Substitutions in a minibinder against fructose-6-phosphate aldolase

The target is fructose-6-phosphate aldolase from Bacteroidota.

Target sequence, possibly a single domain: MYILKTKGTAKIPDYVQIRDAEFILSSHFTLKEMNASLSRNGMAKYKDRLMGIINDLPFGELKQFDL

Starting binder sequence: SSAYEDVIAKALEEADDAINAGEKNIEITIEEKELKGEPGDEDDVEELAEQVELLLIKKTDIIVKKAGGKYKVTFNIIN

Folding the sequences together gives this model.
């Protein structure tokens, strides 16, 4: 699984994207809506761990990890 | 969400689908009405396209052209 956090601009928000092991886009949401977005998809049981990873991840750094 | 959020989400999904289908030159059309009265010049659309490029995780050449109330954004993948 892969996570990327992208820095926005004045008009464009910060984003989080999550891709599966085959690099297929699984989720794409704004950083401000992270809590709600992680609650709605099939990753709800991993939400607290994912939020920790996302909050610690530098912008622009693609991170590979396993849940 | 802002007009830019909606356009970025749509553009990312369209471009990502095209890349997964093996396309090397991806064209996305953005209608001026989708920007919901935001300043709709080519510089603003270039900024949007650069944000989409960051989310595609691909190095691209980006071309933006305005024609008839539409912006045509081309991503040419560099390998």
């Amino acid at each position: 699984m892969y996570i990327l956090k992208t820095k926005g601009t004045a008009k464009i928000p910060d984003y989080v994207q999550i891709r599966d092991a085959e690099f297929i886009l699984s989720s794409h949401f704004t950083l401000k809506e992270m809590n709600a977005s992680l609650s709605r998809n099939g990753m709800a049981k991993y939400k607290d761990r994912l939020m920790g990873i996302i909050n610690d991840l530098p912008f622009g750094e693609l991170k590979q990890f396993d849940l | 969400s802002s007009a830019y959020e909606d356009v970025i989400a749509k553009a990312l999904e369209e471009a990502d689908d095209a890349i997964n289908a093996g396309e090397k030159n991806i064209e996305i059309t953005i209608e001026e009405k989708e920007l919901k009265g935001e300043p709709g010049d080519e510089d603003d659309v270039e900024e949007l396209a650069e944000q989409v490029e960051l989310l595609l995780i691909k190095k691209t050449d980006i071309i933006v052209k305005k024609a008839g109330g539409k912006y045509k954004v081309t991503f040419n993948i560099i390998n």

The structures and binding effects described here may be plausible, but all are computed rather than measured.

1. What happens when I8Y and L48Y put a tyrosine on each of the binder's first two helices? The design ranks lower than the starting sequence, which remains the reference, the best design so far. Binder Ile8 rests against target Ile12 and Tyr15, and binder Leu48 also meets Ile12. With the tyrosines, the binder cannot be placed reliably. Two large rings may crowd this patch, though neither substitution is tested alone.

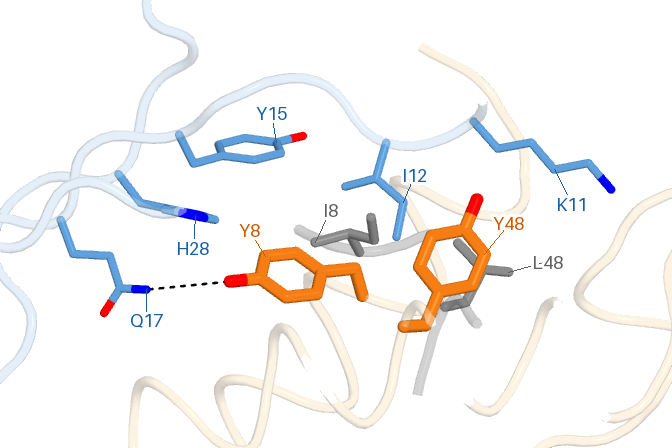
I8Y and L48Y, with old side chains in gray, new ones in orange, and target residues including Ile12 and Tyr15 in blue. These views use one predicted model apiece and draw its polar contacts as dashes; a bond that most other predictions lack is treated as absent in the text.

2. What does I8L do in the first helix? It is predicted to be advantageous and enters the reference. Binder Leu8 touches target Ile12 and Tyr15, just as isoleucine does. Elsewhere, the backbone of binder Pro39 gains a hydrogen bond to target Lys11, while some packing contacts come and go. Leucine branches farther from the backbone and generally suits a helix better, which may explain the gain.

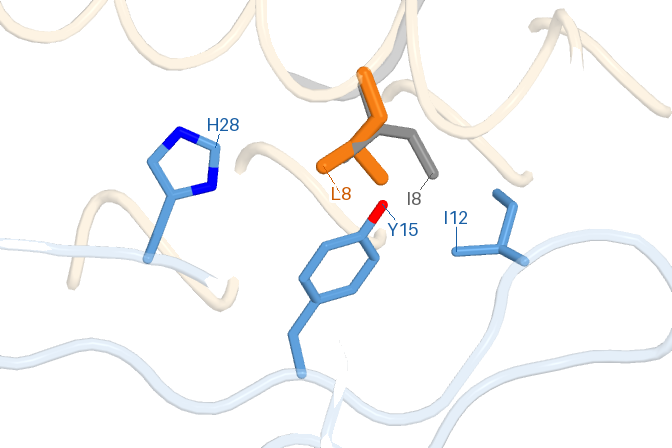
I8L with target Ile12, Tyr15 and His28.

3. How does Q51H, in the second helix, compare? It ranks about the same, so the reference keeps Gln51. Both side chains donate a hydrogen bond to the backbone of target Lys7 and lie against target Ile12. Histidine trades contact with target Thr9 for packing and a hydrogen bond with Thr6, apparently an even exchange.

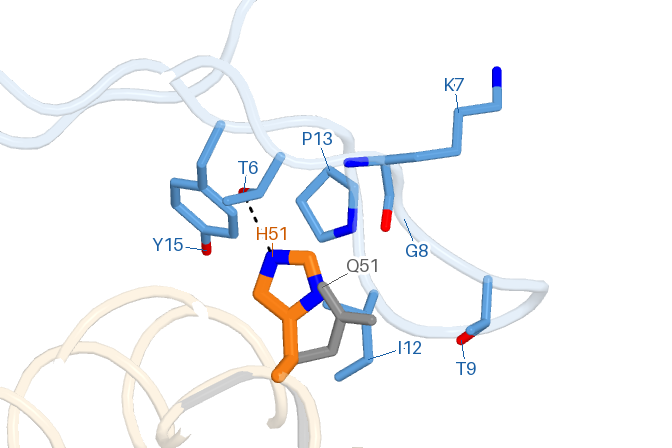
Q51H with target Thr6, Lys7, Thr9 and Ile12.

4. What about Q51M at the same position? This design is predicted to bind worse and is set aside. Methionine lies against target Gly8 and Ile12 but cannot donate the hydrogen bond to the Lys7 backbone. Binder Leu8 also loses touch with target Ile12. Since glutamine and histidine rank alike, the position seems to prefer a side chain able to donate a hydrogen bond.

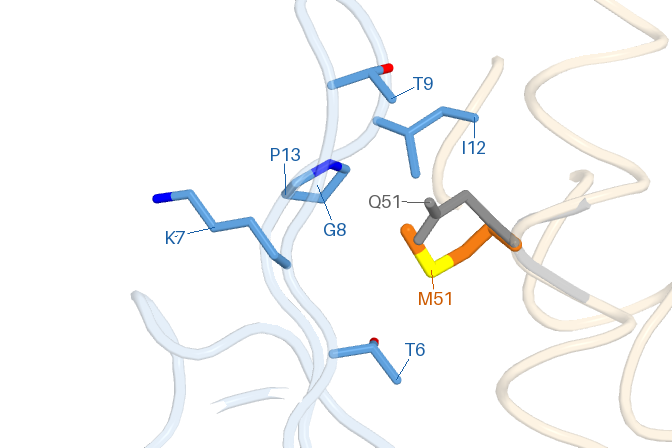
Q51M with target Lys7, Gly8 and Ile12.

5. How do Q51H and L55M fare together in the second helix? The pair ranks higher, and both are carried forward. Binder His51 sits against target Gly8, Thr9 and Ile12, here without the bond to Lys7. Binder Met55 keeps leucine's contact with target Thr6 and its backbone hydrogen bonds to Gln17 and Arg19, while also reaching Tyr15 and His28. Because Q51H alone is neutral, the flexible methionine probably supplies the gain, perhaps with help from histidine. Reach cannot be the whole explanation, since Leu55 touches the same rings in the starting model.

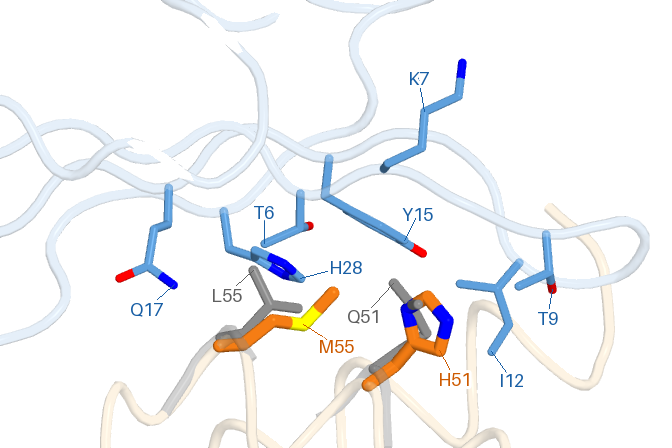
Q51H and L55M with target Thr6, Ile12, Tyr15 and His28.

6. What is the effect of Y4M, near the start of the first helix? It is expected to help, and the reference now takes Met4. Binder Tyr4 leans on target Lys11, whereas methionine meets target Ile12. A flexible nonpolar chain may fit that hydrophobic residue better than the ring fits alongside lysine.

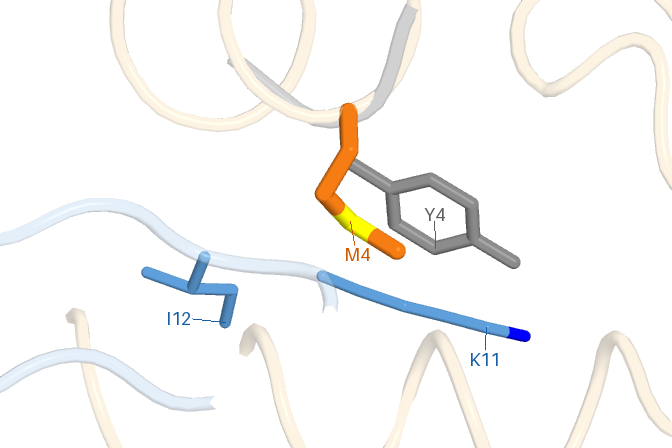
Y4M with target Lys11 and Ile12.

7. What follows when D44L and E47A remove two negative charges from the second helix? The design is predicted to bind better and becomes the reference. Binder Leu44 gives up aspartate's salt bridge to target Lys11 but still lies against that residue. Binder Ala47 loses glutamate's hydrogen bond and packing with target Thr9, keeping contact with Ile12. Exposed polar bonds often barely repay the cost of shedding water, so nonpolar contact may serve better here. This step does not separate the two contributions.

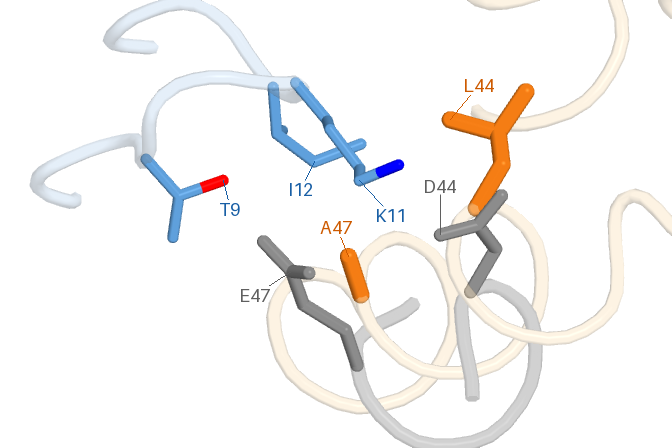
D44L and E47A with target Thr9, Lys11 and Ile12.

8. Where do H51D and M55Y leave the design? It ranks far lower, and the reference stands. In the current reference, binder His51 hydrogen-bonds to target Thr6, and both it and binder Met55 nestle against target Thr6 and Tyr15. The variant yields no dependable model of the complex. Aspartate may bring a charge into a partly buried site, tyrosine may be too bulky, or both.

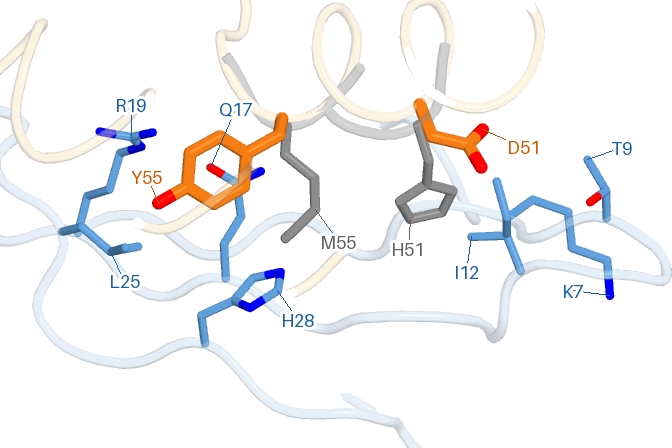
H51D and M55Y with target Ile12, Gln17, Arg19 and His28.

9. What if M4Y and L55 are restored together, through the substitutions M4Y and M55L? The combination is predicted to be highly damaging and is dropped. Binder Met4 covers target Ile12 and Pro13, while binder Met55 meets target Thr6 and Tyr15. Where their replacements would sit is uncertain. The loss agrees with steps 5 and 6, although it cannot be divided between the positions.

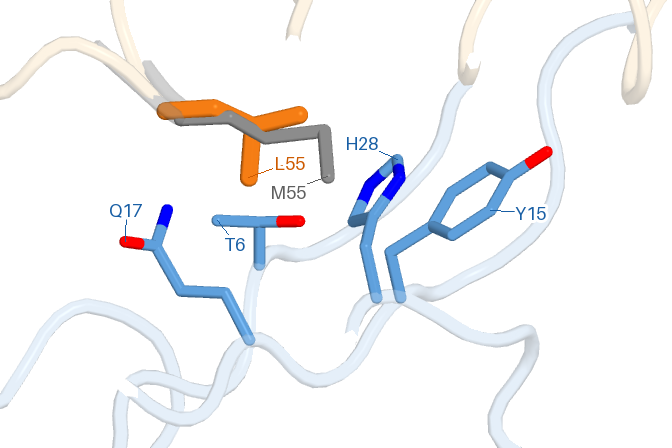
M55L with target Thr6, Tyr15, Gln17 and His28.

10. How does the second helix respond to L56I? The design ranks far worse, so Leu56 stays. Either side chain only grazes target Arg19, and the contacts do not explain the result. Isoleucine's branch next to the backbone might disturb the helix or the binder's own packing.

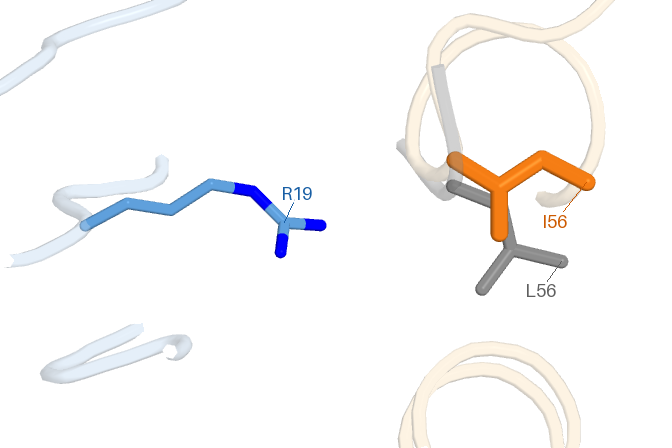
L56I with target Arg19.

11. What comes of L8N and L48T, one in each helix? They are expected to hurt badly, and neither is kept. Binder Leu8 presses against target Tyr15, while binder Leu48 only brushes target Ile12. No trustworthy arrangement emerges for the variant. Smaller, more polar side chains plausibly weaken hydrophobic packing, either against the target or within the binder.

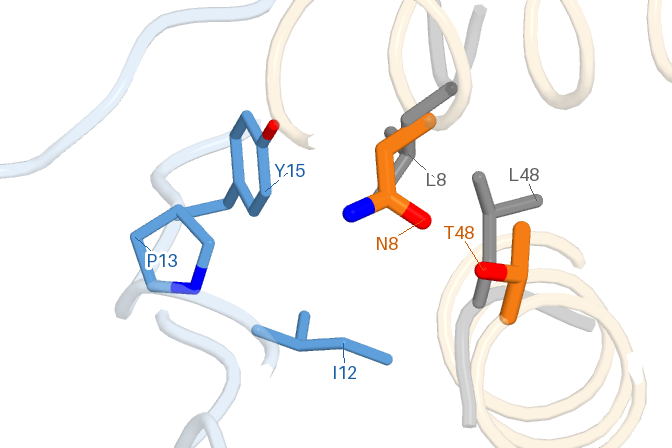
L8N and L48T with target Ile12, Pro13 and Tyr15.

12. How do E13I in the first helix and L44R in the second perform? Together they rank much lower, leaving the reference unchanged. Binder Glu13 hydrogen-bonds to target His28, and binder Leu44 lies along target Lys11. The new contacts are too uncertain to read, but isoleucine cannot make that side-chain bond, and arginine would bring a positive charge near the lysine. Either could account for the loss.

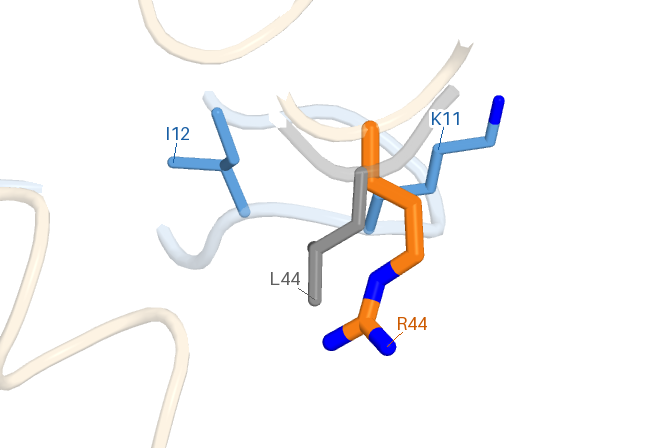
L44R with target Lys11 and Ile12.

13. What does L12I change in the first helix? The variant is predicted to bind far worse and is discarded. Binder Leu12 fits against target Leu25 and His28, whereas isoleucine hardly reaches Leu25 and misses His28. Contacts gained elsewhere, including binder Met55 with target His28, do not compensate. The two side chains are the same size, so shape appears to matter here.

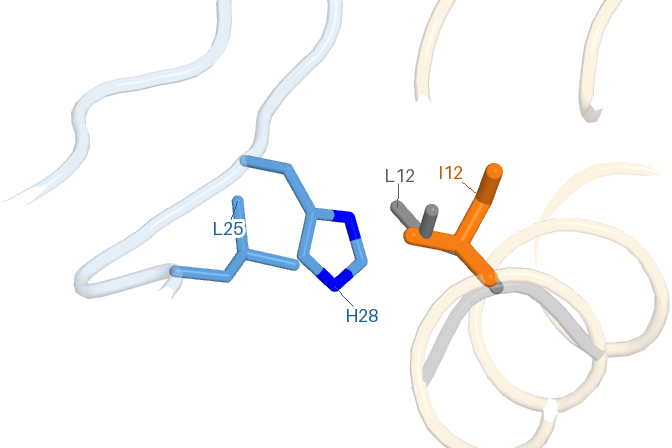
L12I with target Leu25 and His28.

14. What is the result of L8K in the same helix? It is predicted to be severely damaging, and Leu8 is retained. Leucine contacts the ring of target Tyr15, while the lysine variant has no clear placement on the target. The likely cost is putting a charge into a hydrophobic patch that accommodates leucine or, less well, isoleucine.

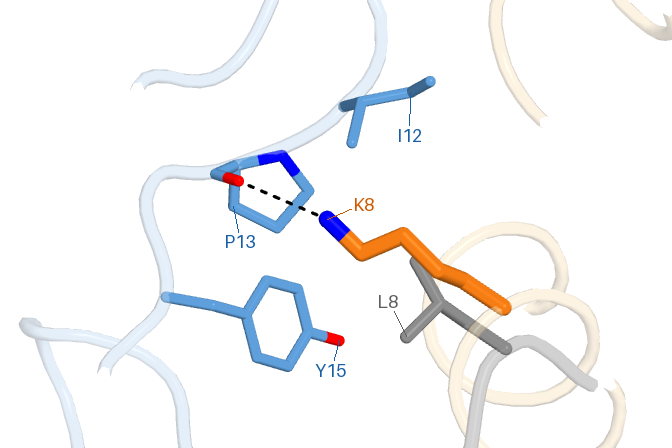
L8K with target Ile12, Pro13 and Tyr15.

15. How does M55H fare in the second helix? It ranks far below the reference, which keeps Met55. Binder His55 preserves the backbone hydrogen bonds to target Gln17 and Arg19 and adds a bond to Gln17, but its packing moves from target Thr6 and Tyr15 to Leu25 and His28. Binder Glu38 also gains a salt bridge to target Lys11. The extra polar bonds seem a poor trade for methionine's fit.

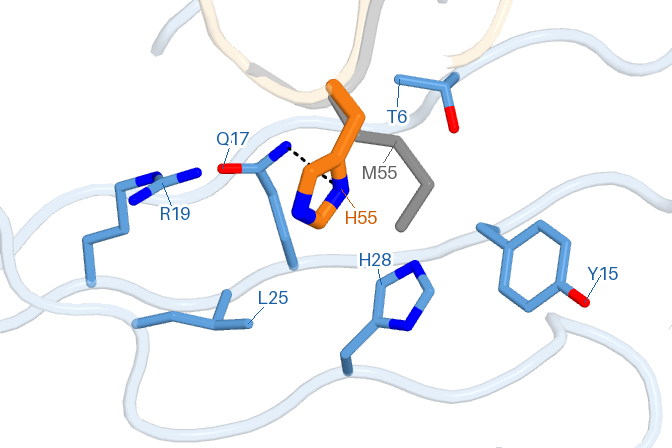
M55H with target Thr6, Tyr15, Gln17, Leu25 and His28.

16. What do A47F and L54M do to the design? These second-helix substitutions are expected to hurt greatly and are not adopted. Binder Ala47 sits against target Ile12, and binder Leu54 against target Thr6. The altered complex cannot be modelled with confidence. Phenylalanine may overfill alanine's space, but an effect from Met54 cannot be excluded.

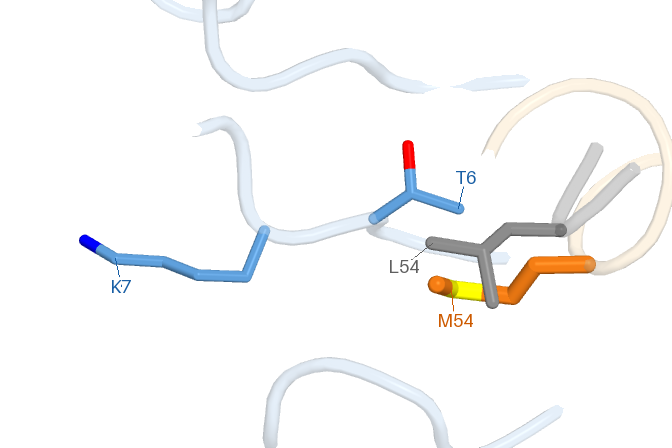
L54M with target Thr6 and Lys7.

17. What happens with M55V in the second helix and I57V in the following loop? The design ranks much worse, and the reference holds. Binder Val55 keeps the backbone bonds but, like histidine, leaves target Thr6 and Tyr15 for Leu25 and His28. Binder Ile57 spans target Leu4, Phe23 and Leu62, while valine reaches only Phe23. Binder Glu13 also loses its bond to target His28. Shortening either side chain could be responsible.

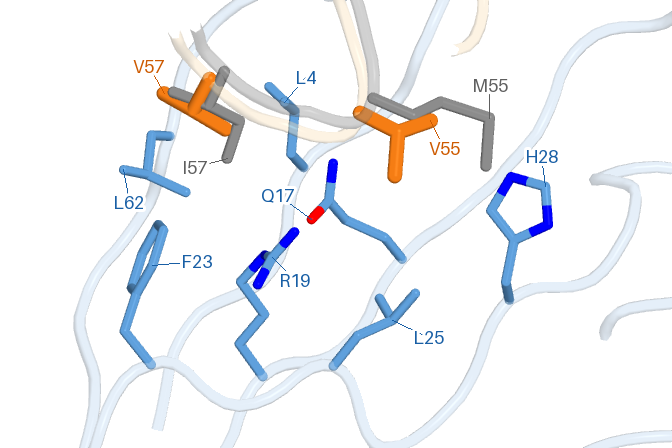
M55V and I57V with target Leu4, Phe23, Leu25, His28 and Leu62.

18. How does I57M compare in that loop? It is predicted to be tolerated, ranking about level with the reference, which keeps Ile57. Methionine preserves the contacts with target Leu4, Phe23 and Leu62 and adds Arg19. Covering this hydrophobic cluster seems to be enough, with no evident reward for reaching farther.

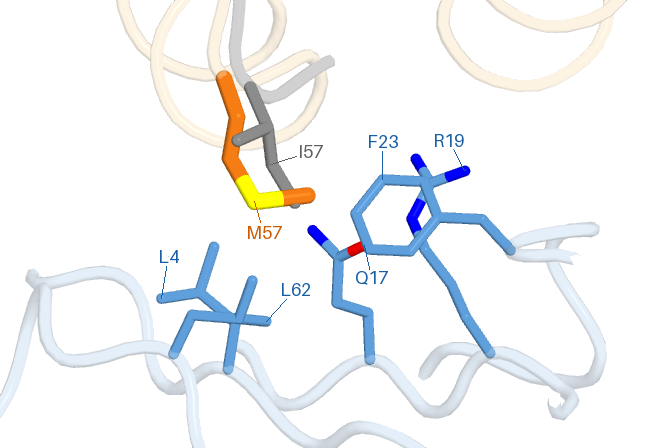
I57M with target Leu4, Arg19, Phe23 and Leu62.

The best design overall comes from step 7 and carries Y4M, I8L, D44L, E47A, Q51H and L55M. It ranks far higher than the start, and its interface is predicted with confidence.

Final binder sequence: SSAMEDVLAKALEEADDAINAGEKNIEITIEEKELKGEPGDEDLVEALAEHVELMLIKKTDIIVKKAGGKYKVTFNIIN

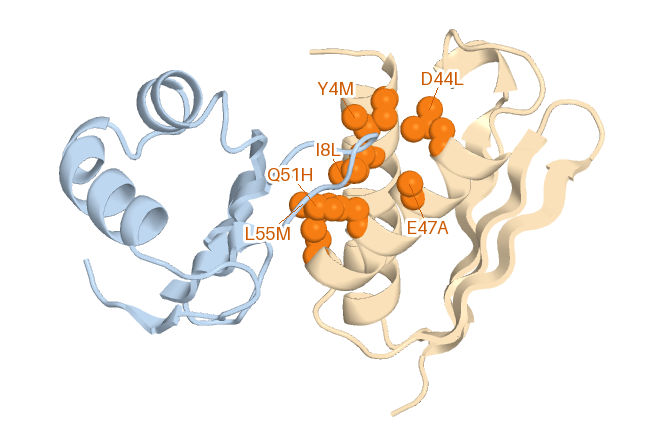
The final complex, with the target in pale blue, the binder in pale orange, and side chains that differ from the start as orange spheres.

Against this target, the predictions favor a largely nonpolar binding face with closely fitted side chains. On the binder's first helix, that means Met4 against target Ile12 and Pro13, Leu8 against target Tyr15, and Leu12 against target Leu25 and His28. On the second, they favor nonpolar Leu44 and small Ala47 as a pair beside target Lys11 and Ile12, and flexible Met55 against target Thr6 and Tyr15. Binder Leu54 also covers target Thr6, and isoleucine or methionine at binder position 57 spans target Leu4, Phe23 and Leu62.

Polar contacts accompany this packing. Binder position 51 appears to suit a hydrogen-bond donor, histidine or glutamine, and the backbone at position 55 bonds to target Gln17 and Arg19. Binder Glu13 bonds to target His28, and binder Asp16 forms a salt bridge with target Arg19, though neither is tested alone.

The predictions disfavor lysine at binder position 8, isoleucine at 12 or 56, methionine at 51 and histidine at 55. Paired substitutions also suggest, less directly, avoiding large rings at 8, 47, 48 and 55, new charges at 44 and 51, and valine at 55 and 57. Overall, they favor preserving hydrophobic fit over adding polar bonds at its expense.